# Reading a nanobody interface with a colicin-like immunity protein

The target is a self-protective colicin-like immunity protein, or possibly one domain of it, from an unclassified Butyrivibrio.

Target sequence: MEKVLGLFKELLQFFKNYGDSRITPQYKSLQGAIEYLESDALEEDKVDCIEACYRSLYPPREGLSEFYVFNKDADRMNEINSELERIKGELGRAVAAVLDQ

Starting nanobody sequence: QVQLQESGGGLVQSGGSLRLSCAASRNILTTFGMGWYRQAPGNQRELVASISTRGGTKYVDSVKGRFTISRDIAENTVYLQMNSLNPEDTAVYYCKGGNYGPLGYEAYWGKGTQVTVSS

The site on the target spans two helical stretches, Lys28 to Tyr36 and Glu44 to Ser56, and a connecting loop bearing Asp40, Ala41 and Leu42. Numbering runs sequentially along each chain rather than following an antibody scheme, and every mutation is in the binder. All structures and outcomes here are computed, and none has been checked by experiment. Each step is compared with the parent sequence, meaning the best design so far.

## Step 1

Q: In the binder's CDR2, Ser52 hydrogen-bonds to target Glu44 and Arg54 forms a salt bridge with target Asp48. In CDR3, Tyr105 lies against target Gly32, Glu35 and Tyr36. What do S52R, R54D and Y105F do together?

A: The variant ranks far lower and has no reliable pose. Aspartate may be repelled by the acidic helix, but no mutation can be singled out.

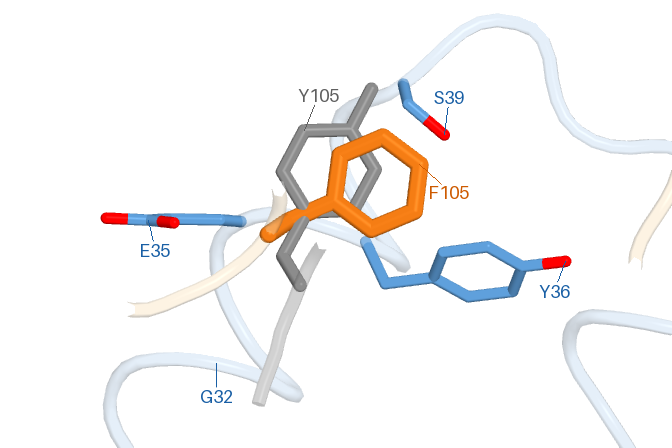
Y105F is overlaid on the parent's pose, with the old side chain gray, the new one orange and target Gly32, Glu35 and Tyr36 blue. The close-ups each come from a single predicted structure, whose polar contacts are dashed; the discussion ignores those that don't recur across predictions.

## Step 2

Q: Binder Ser50, in CDR2, only grazes target Leu42. How does S50M fare?

A: It outperforms in silico and becomes the parent sequence. Met50 rests against target Asp40 and Leu42, and binder Lys58 gains a hydrogen bond to the Asp40 backbone. The longer side chain probably fills space beside the loop that serine leaves empty.

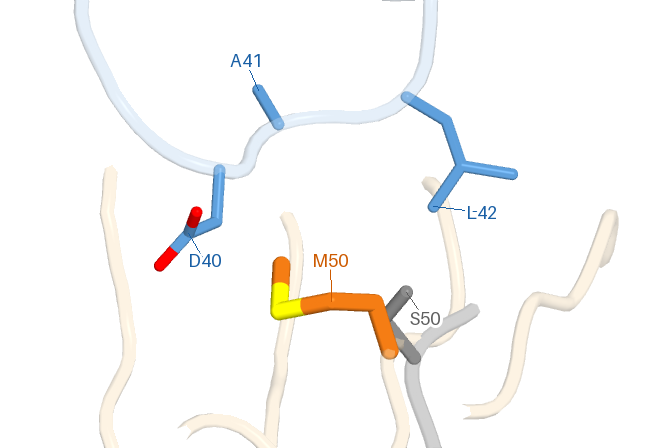
S50M is shown beside target Asp40, Ala41 and Leu42.

## Step 3

Q: In CDR3, Gly98 and Asn99 brush target Tyr36. Binder Tyr100 hydrogen-bonds to target Ser29 and covers a patch formed by Gly32, Ala33, Tyr36, Cys49, Ala52 and Cys53. What follows from G98S, N99R and Y100F?

A: The combination is predicted to be advantageous, and all three mutations carry forward. Phe100 covers the same patch and touches Ser29 without hydrogen bonding, while Ser98 and Arg99 remain marginal and binder Lys58 loses its new bond. Phenylalanine may better suit this largely nonpolar surface, though its contribution is not isolated.

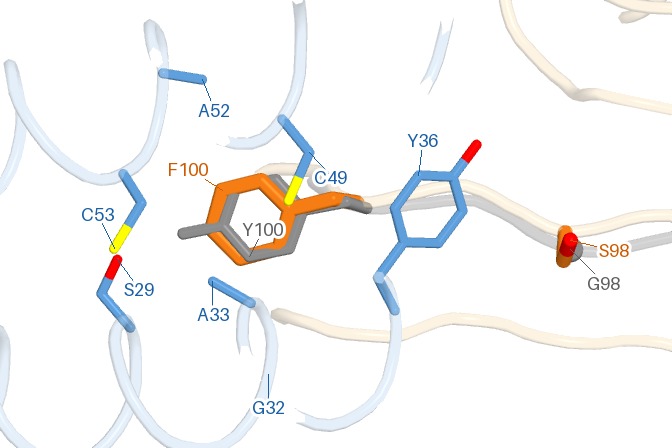
Y100F and G98S appear with target Ser29, Ala33, Tyr36, Cys49 and Cys53.

## Step 4

Q: In CDR2, Ser52 sits against target Leu42 and Glu44, Gly56 skims both, and Ile51 skims Leu42. How do I51W, S52N and G56Y compare with the parent sequence?

A: They underperform badly in silico. Trp51 finds no lasting contact, Tyr56 meets target Glu44, and Asn52 bonds to target Asp45, which binder Thr53 no longer holds. The added bulk may push CDR2 out of position.

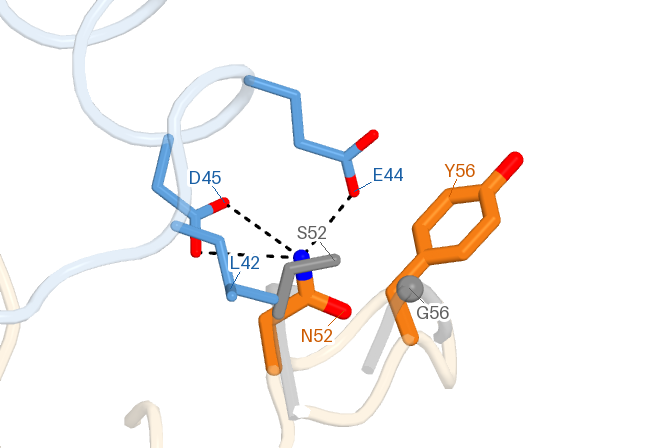
S52N and G56Y are drawn with target Leu42, Glu44 and Asp45.

## Step 5

Q: Gly33, in the binder's CDR1, just reaches target Asp45. What is the effect of G33R?

A: It is predicted to be severely damaging, and the binder cannot be placed with confidence. Despite the nearby negative charge, there is probably too little room for arginine.

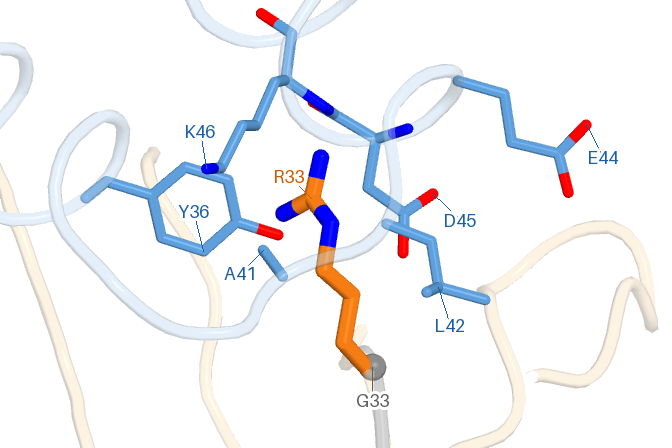
G33R is overlaid on the parent's pose near target Tyr36, Leu42 and Asp45.

## Step 6

Q: In CDR3, Arg99 lightly touches target Tyr36, and Gly104 lightly touches target Gly32. Where do R99Y and G104A rank?

A: The pair ranks lower. Tyr99 stays marginal, Ala104 makes no consistent contact, and binder Phe100 loses touch with target Ser29. The loop may need glycine's flexibility, but the contacts leave the cause unclear.

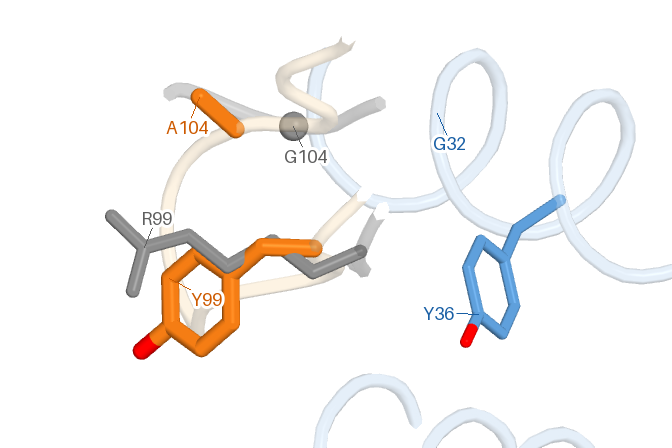
R99Y and G104A are shown with target Gly32 and Tyr36.

## Step 7

Q: Binder Ser52 and, more faintly, Gly56 contact target Leu42 and Glu44. What happens with S52R and G56L?

A: The design ranks far lower, with no dependable pose. S52R is shared with step 1, which suggests crowding at this position, although it is never tested alone.

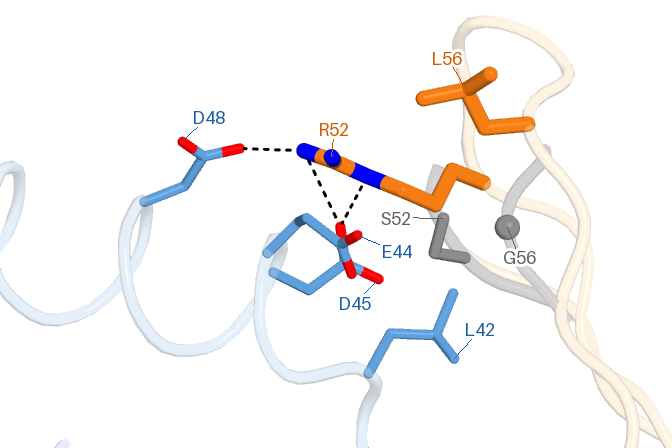
S52R and G56L appear beside target Leu42, Glu44, Asp45 and Asp48.

## Step 8

Q: Binder Phe100 spans the nonpolar patch across both target helices, while Gly104 grazes target Gly32. What do F100G and G104A do?

A: They underperform in silico. Gly100 keeps only faint contact with target Tyr36 and Cys49, and Ala104 remains peripheral. Losing the ring's packing is a likely cost, though G104A may contribute.

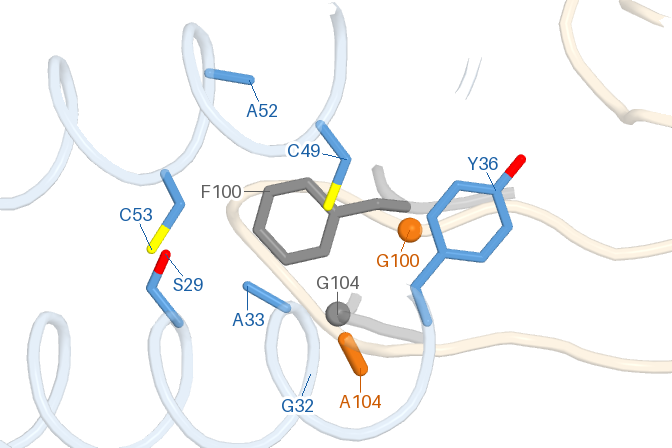
F100G and G104A are drawn with target Gly32, Tyr36 and Cys49.

## Step 9

Q: Thr53, in CDR2, hydrogen-bonds to target Asp45 through both backbone and side chain. How does T53V fare?

A: It is predicted to be tolerated, ranking about the same, and is not kept. Val53 retains the backbone bond and packing, while binder Arg54 loses contact with target Glu44. Valine's similar shape apparently suffices without the hydroxyl.

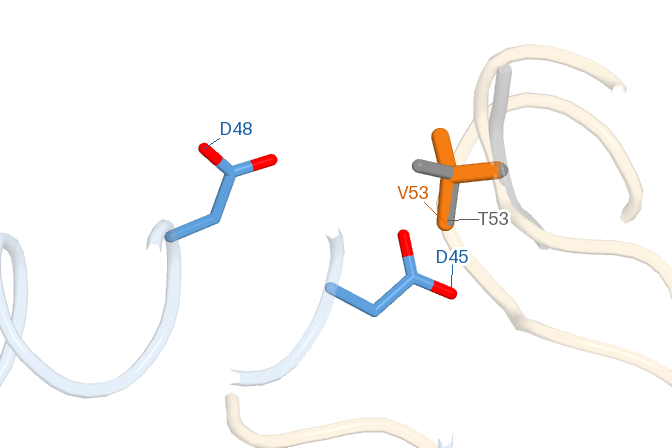
T53V is shown with target Asp45 and Asp48.

## Step 10

Q: Binder Ser52 touches target Leu42 and hydrogen-bonds to target Glu44. What does S52G change?

A: The variant ranks about level with the parent sequence, which stays. Gly52 only brushes target Leu42 and Asp45, and binder Lys58 regains its bond to the target Asp40 backbone. Small size may matter more here than serine's hydrogen bond.

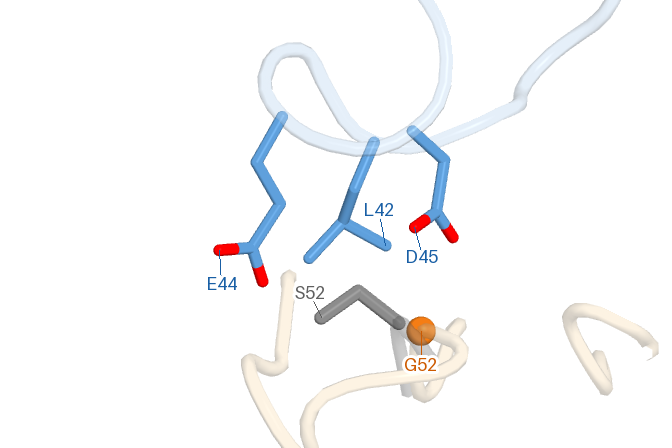
S52G appears with target Leu42, Glu44 and Asp45.

## Step 11

Q: Binder Ser52 and Arg54 engage target Glu44 and Asp48, respectively, and binder Tyr105 covers target Gly32, Glu35 and Tyr36. What comes of S52V, R54S and Y105H?

A: The set is predicted to be highly damaging, and no trustworthy pose emerges. Branching at position 52 and removal of the salt bridge are plausible causes, inseparable from the histidine's effect.

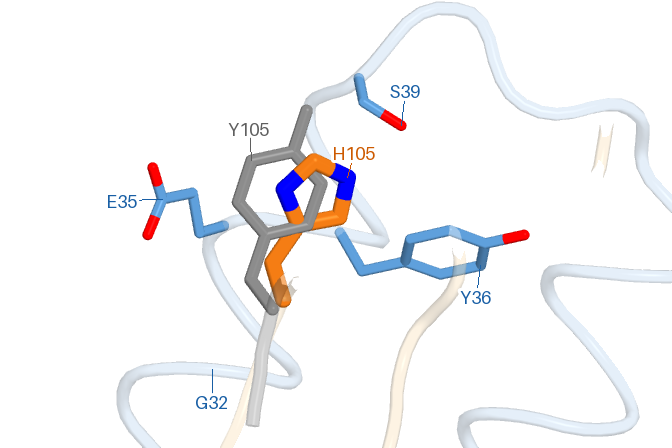
Y105H is overlaid on the parent's pose beside target Gly32, Glu35 and Tyr36.

## Step 12

Q: Binder Gly56 makes only glancing contact with target Leu42 and Glu44. How does G56Q compare?

A: It is predicted to be tolerated but is not carried forward. Gln56 leans on target Glu44 with no evident benefit, suggesting that this position has room to spare.

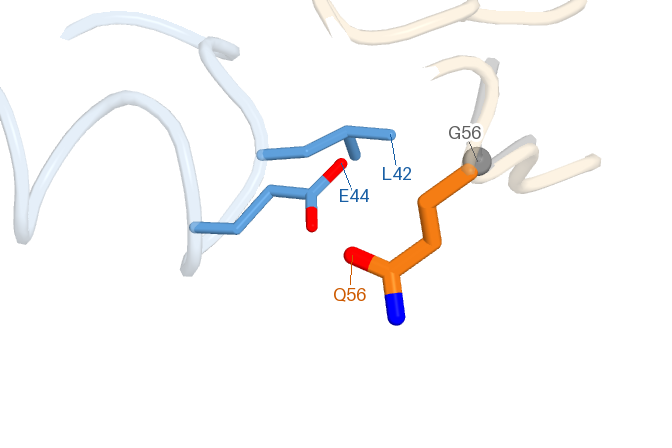
G56Q is drawn beside target Leu42 and Glu44.

## Step 13

Q: Binder Thr53 holds target Asp45, and binder Tyr105 rests on target Gly32, Glu35 and Tyr36. What do T53Y and Y105R do?

A: Together they rank far lower. Tyr53 bonds to target Asp48 in place of Asp45, Arg105 loses target Gly32, and binder Phe100 loses target Ser29. Binder Ser52 and Lys58 gain hydrogen bonds, but these apparently cannot offset a poorer fit at both helices.

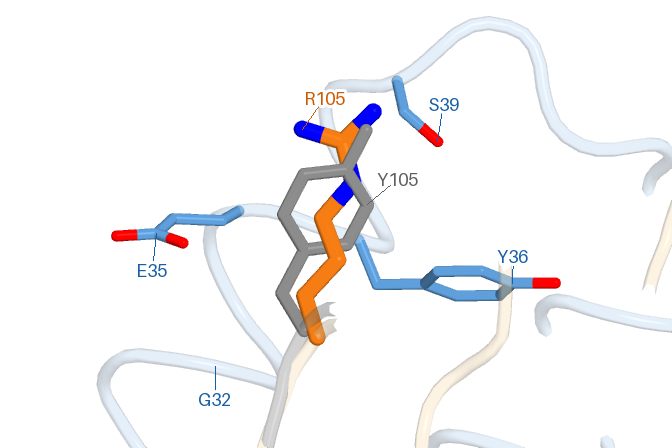
Y105R is shown with target Gly32, Glu35 and Tyr36.

## Step 14

Q: Binder Met50 contacts target Asp40 and Leu42, while Tyr105 reaches target Gly32, Glu35 and Tyr36. What follows from M50S and Y105F?

A: The variant underperforms sharply in silico. Ser50 hardly reaches target Leu42, and Phe105 loses target Glu35. The pose shifts, bringing binder Phe32 onto the second helix and separating framework Tyr37 and Leu47 from target Asp40. Undoing step 2 probably loosens the hold on the loop, and the missing hydroxyl may add to the cost.

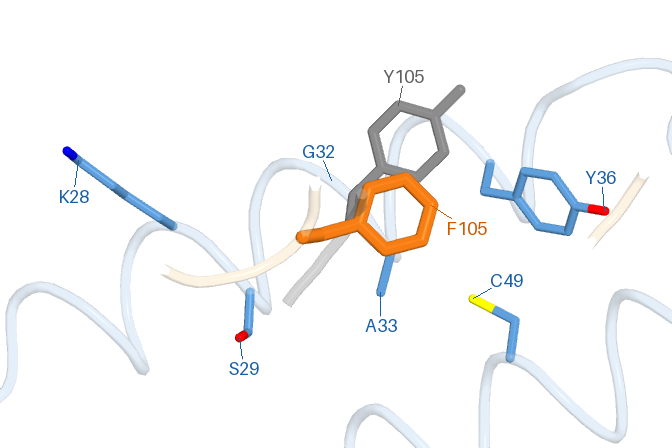
Y105F appears near target Ser29, Gly32 and Tyr36, with the old binder overlaid on the new pose.

## Step 15

Q: Binder Thr53 bonds to target Asp45, Gly56 skims target Glu44, and Phe100 covers the nonpolar patch. How do T53S, G56H and F100L fare?

A: They are predicted to be very damaging. Ser53 keeps its bonds and His56 bonds to target Glu44, but Leu100 reaches only target Gly32, Ala33 and Cys49, and binder Met50 loses target Asp40. Since glycine at position 100 accompanies a smaller drop in step 8, leucine's reduced coverage is probably only part of the cause.

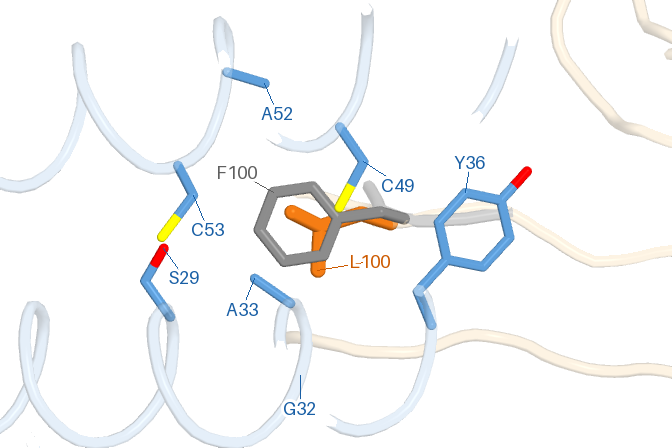
F100L is drawn with target Gly32, Ala33, Tyr36, Cys49 and Cys53.

## Step 16

Q: Binder Arg99 brushes target Tyr36, next to Phe100 on the nonpolar patch. What is the effect of R99H and F100W?

A: The design ranks lower. Trp100 covers the patch and bonds to the target Ser29 backbone, binder Lys58 bonds to the target Asp40 backbone, and His99 remains marginal. These contacts do not explain the decline.

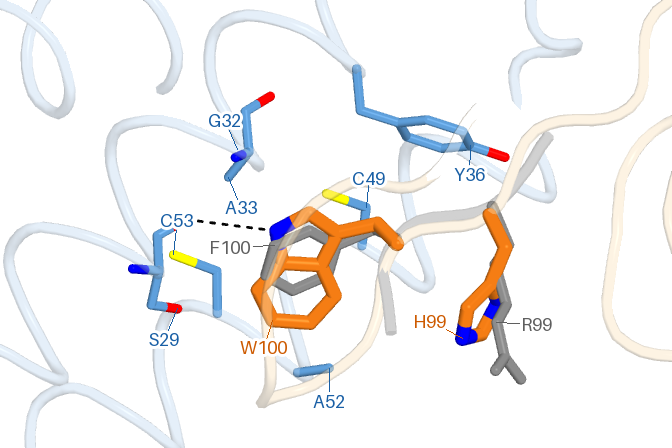
F100W and R99H appear with target Ser29, Tyr36 and Cys49.

## Step 17

Q: Lys58, in CDR2, lies against target Leu42, and binder Arg99 grazes target Tyr36. What do K58R and R99K change?

A: The swaps are predicted to be tolerated, leaving the parent sequence in place. Both positions keep their contacts, and the binder's Gly56 backbone gains a bond to target Glu44. Either long, positive side chain seems to serve.

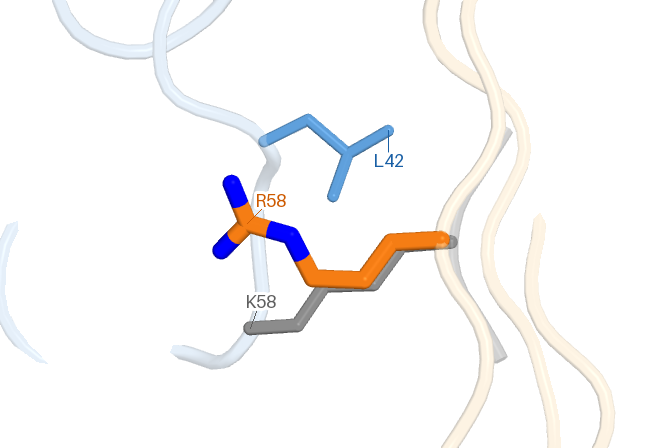
K58R is shown beside target Leu42.

## Step 18

Q: Binder Met50 rests on target Asp40 and Leu42, and Tyr105 on target Gly32, Glu35 and Tyr36. How do M50R and Y105N compare?

A: The pair outperforms in silico and gives the new parent sequence. Arg50 lies along target Asp40, Ala41 and Leu42 and bonds to the Asp40 backbone. Asn105 bonds to target Glu35 and the Gly32 backbone. Binder Gly56 gains a backbone bond to target Glu44, while Phe100 loses target Ser29. Arginine probably combines methionine's reach with a charge suited to the acidic surroundings, and asparagine trades ring packing for hydrogen bonds. Neither can be credited alone.

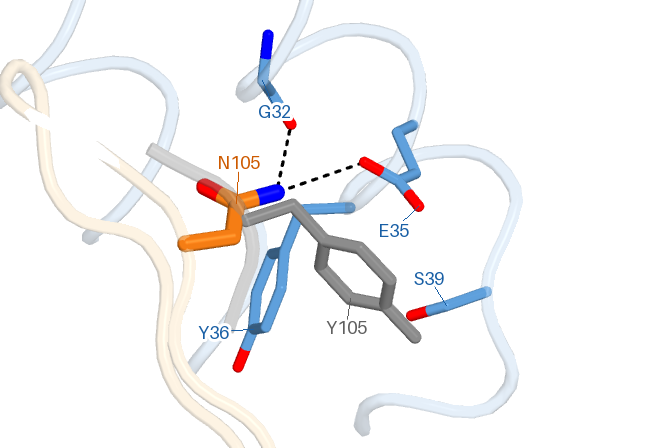
Y105N is drawn with target Gly32, Glu35 and Tyr36.

## Step 19

Q: Binder Thr53 bonds to target Asp45, the Gly56 backbone bonds to target Glu44, and Arg99 skims target Tyr36. What comes of T53Y, G56E and R99Y?

A: The variant ranks far lower and lacks a convincing pose. Bulk at position 53 and a negative charge near target Glu44 are both possible causes.

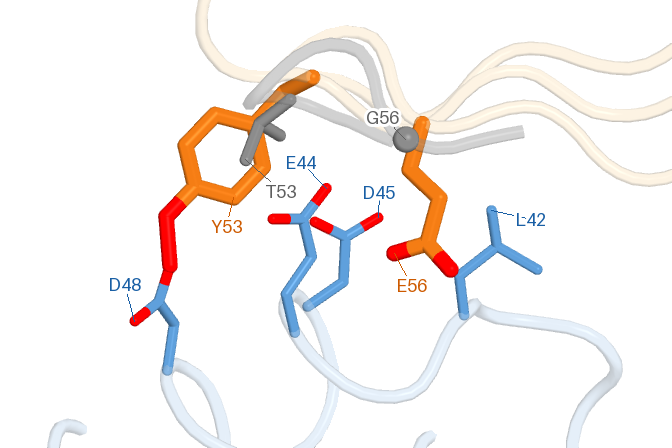
T53Y and G56E appear beside target Leu42, Glu44, Asp45 and Asp48.

## What the predictions favor

The best design comes from step 18 and ranks far higher than the start, with a confidently modeled interface. Relative to the start, it carries S50R, G98S, N99R, Y100F and Y105N.

Final sequence: QVQLQESGGGLVQSGGSLRLSCAASRNILTTFGMGWYRQAPGNQRELVARISTRGGTKYVDSVKGRFTISRDIAENTVYLQMNSLNPEDTAVYYCKGSRFGPLGNEAYWGKGTQVTVSS

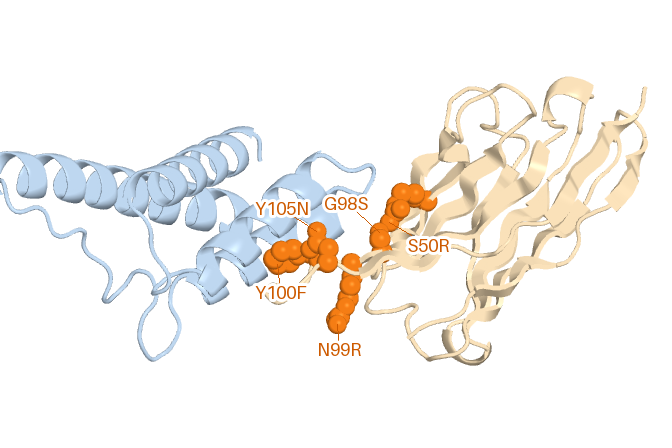
The final complex shows the target in pale blue and the binder in pale orange, with side chains changed from the start as orange spheres.

On the nonpolar patch across the target's helices, the predictions favor an aromatic ring at binder position 100, with phenylalanine in the best designs. At the target loop, they favor a long side chain at position 50, methionine or arginine, supported by binder Tyr37, Leu47 and Lys58. Alongside Arg50, a compact asparagine at position 105 suits target Gly32 and Glu35.

Facing the target's acidic Glu44, Asp45 and Asp48, the favored CDR2 has serine or glycine at 52, threonine or valine at 53 with its backbone bond intact, and arginine at 54. The clearest thing to avoid is arginine at binder position 33. Larger residues at 52, tyrosine at 53, loss of Arg54, added acids in CDR2, and glycine, leucine or tryptophan at 100 also look unfavorable, though that evidence comes only from combined mutations.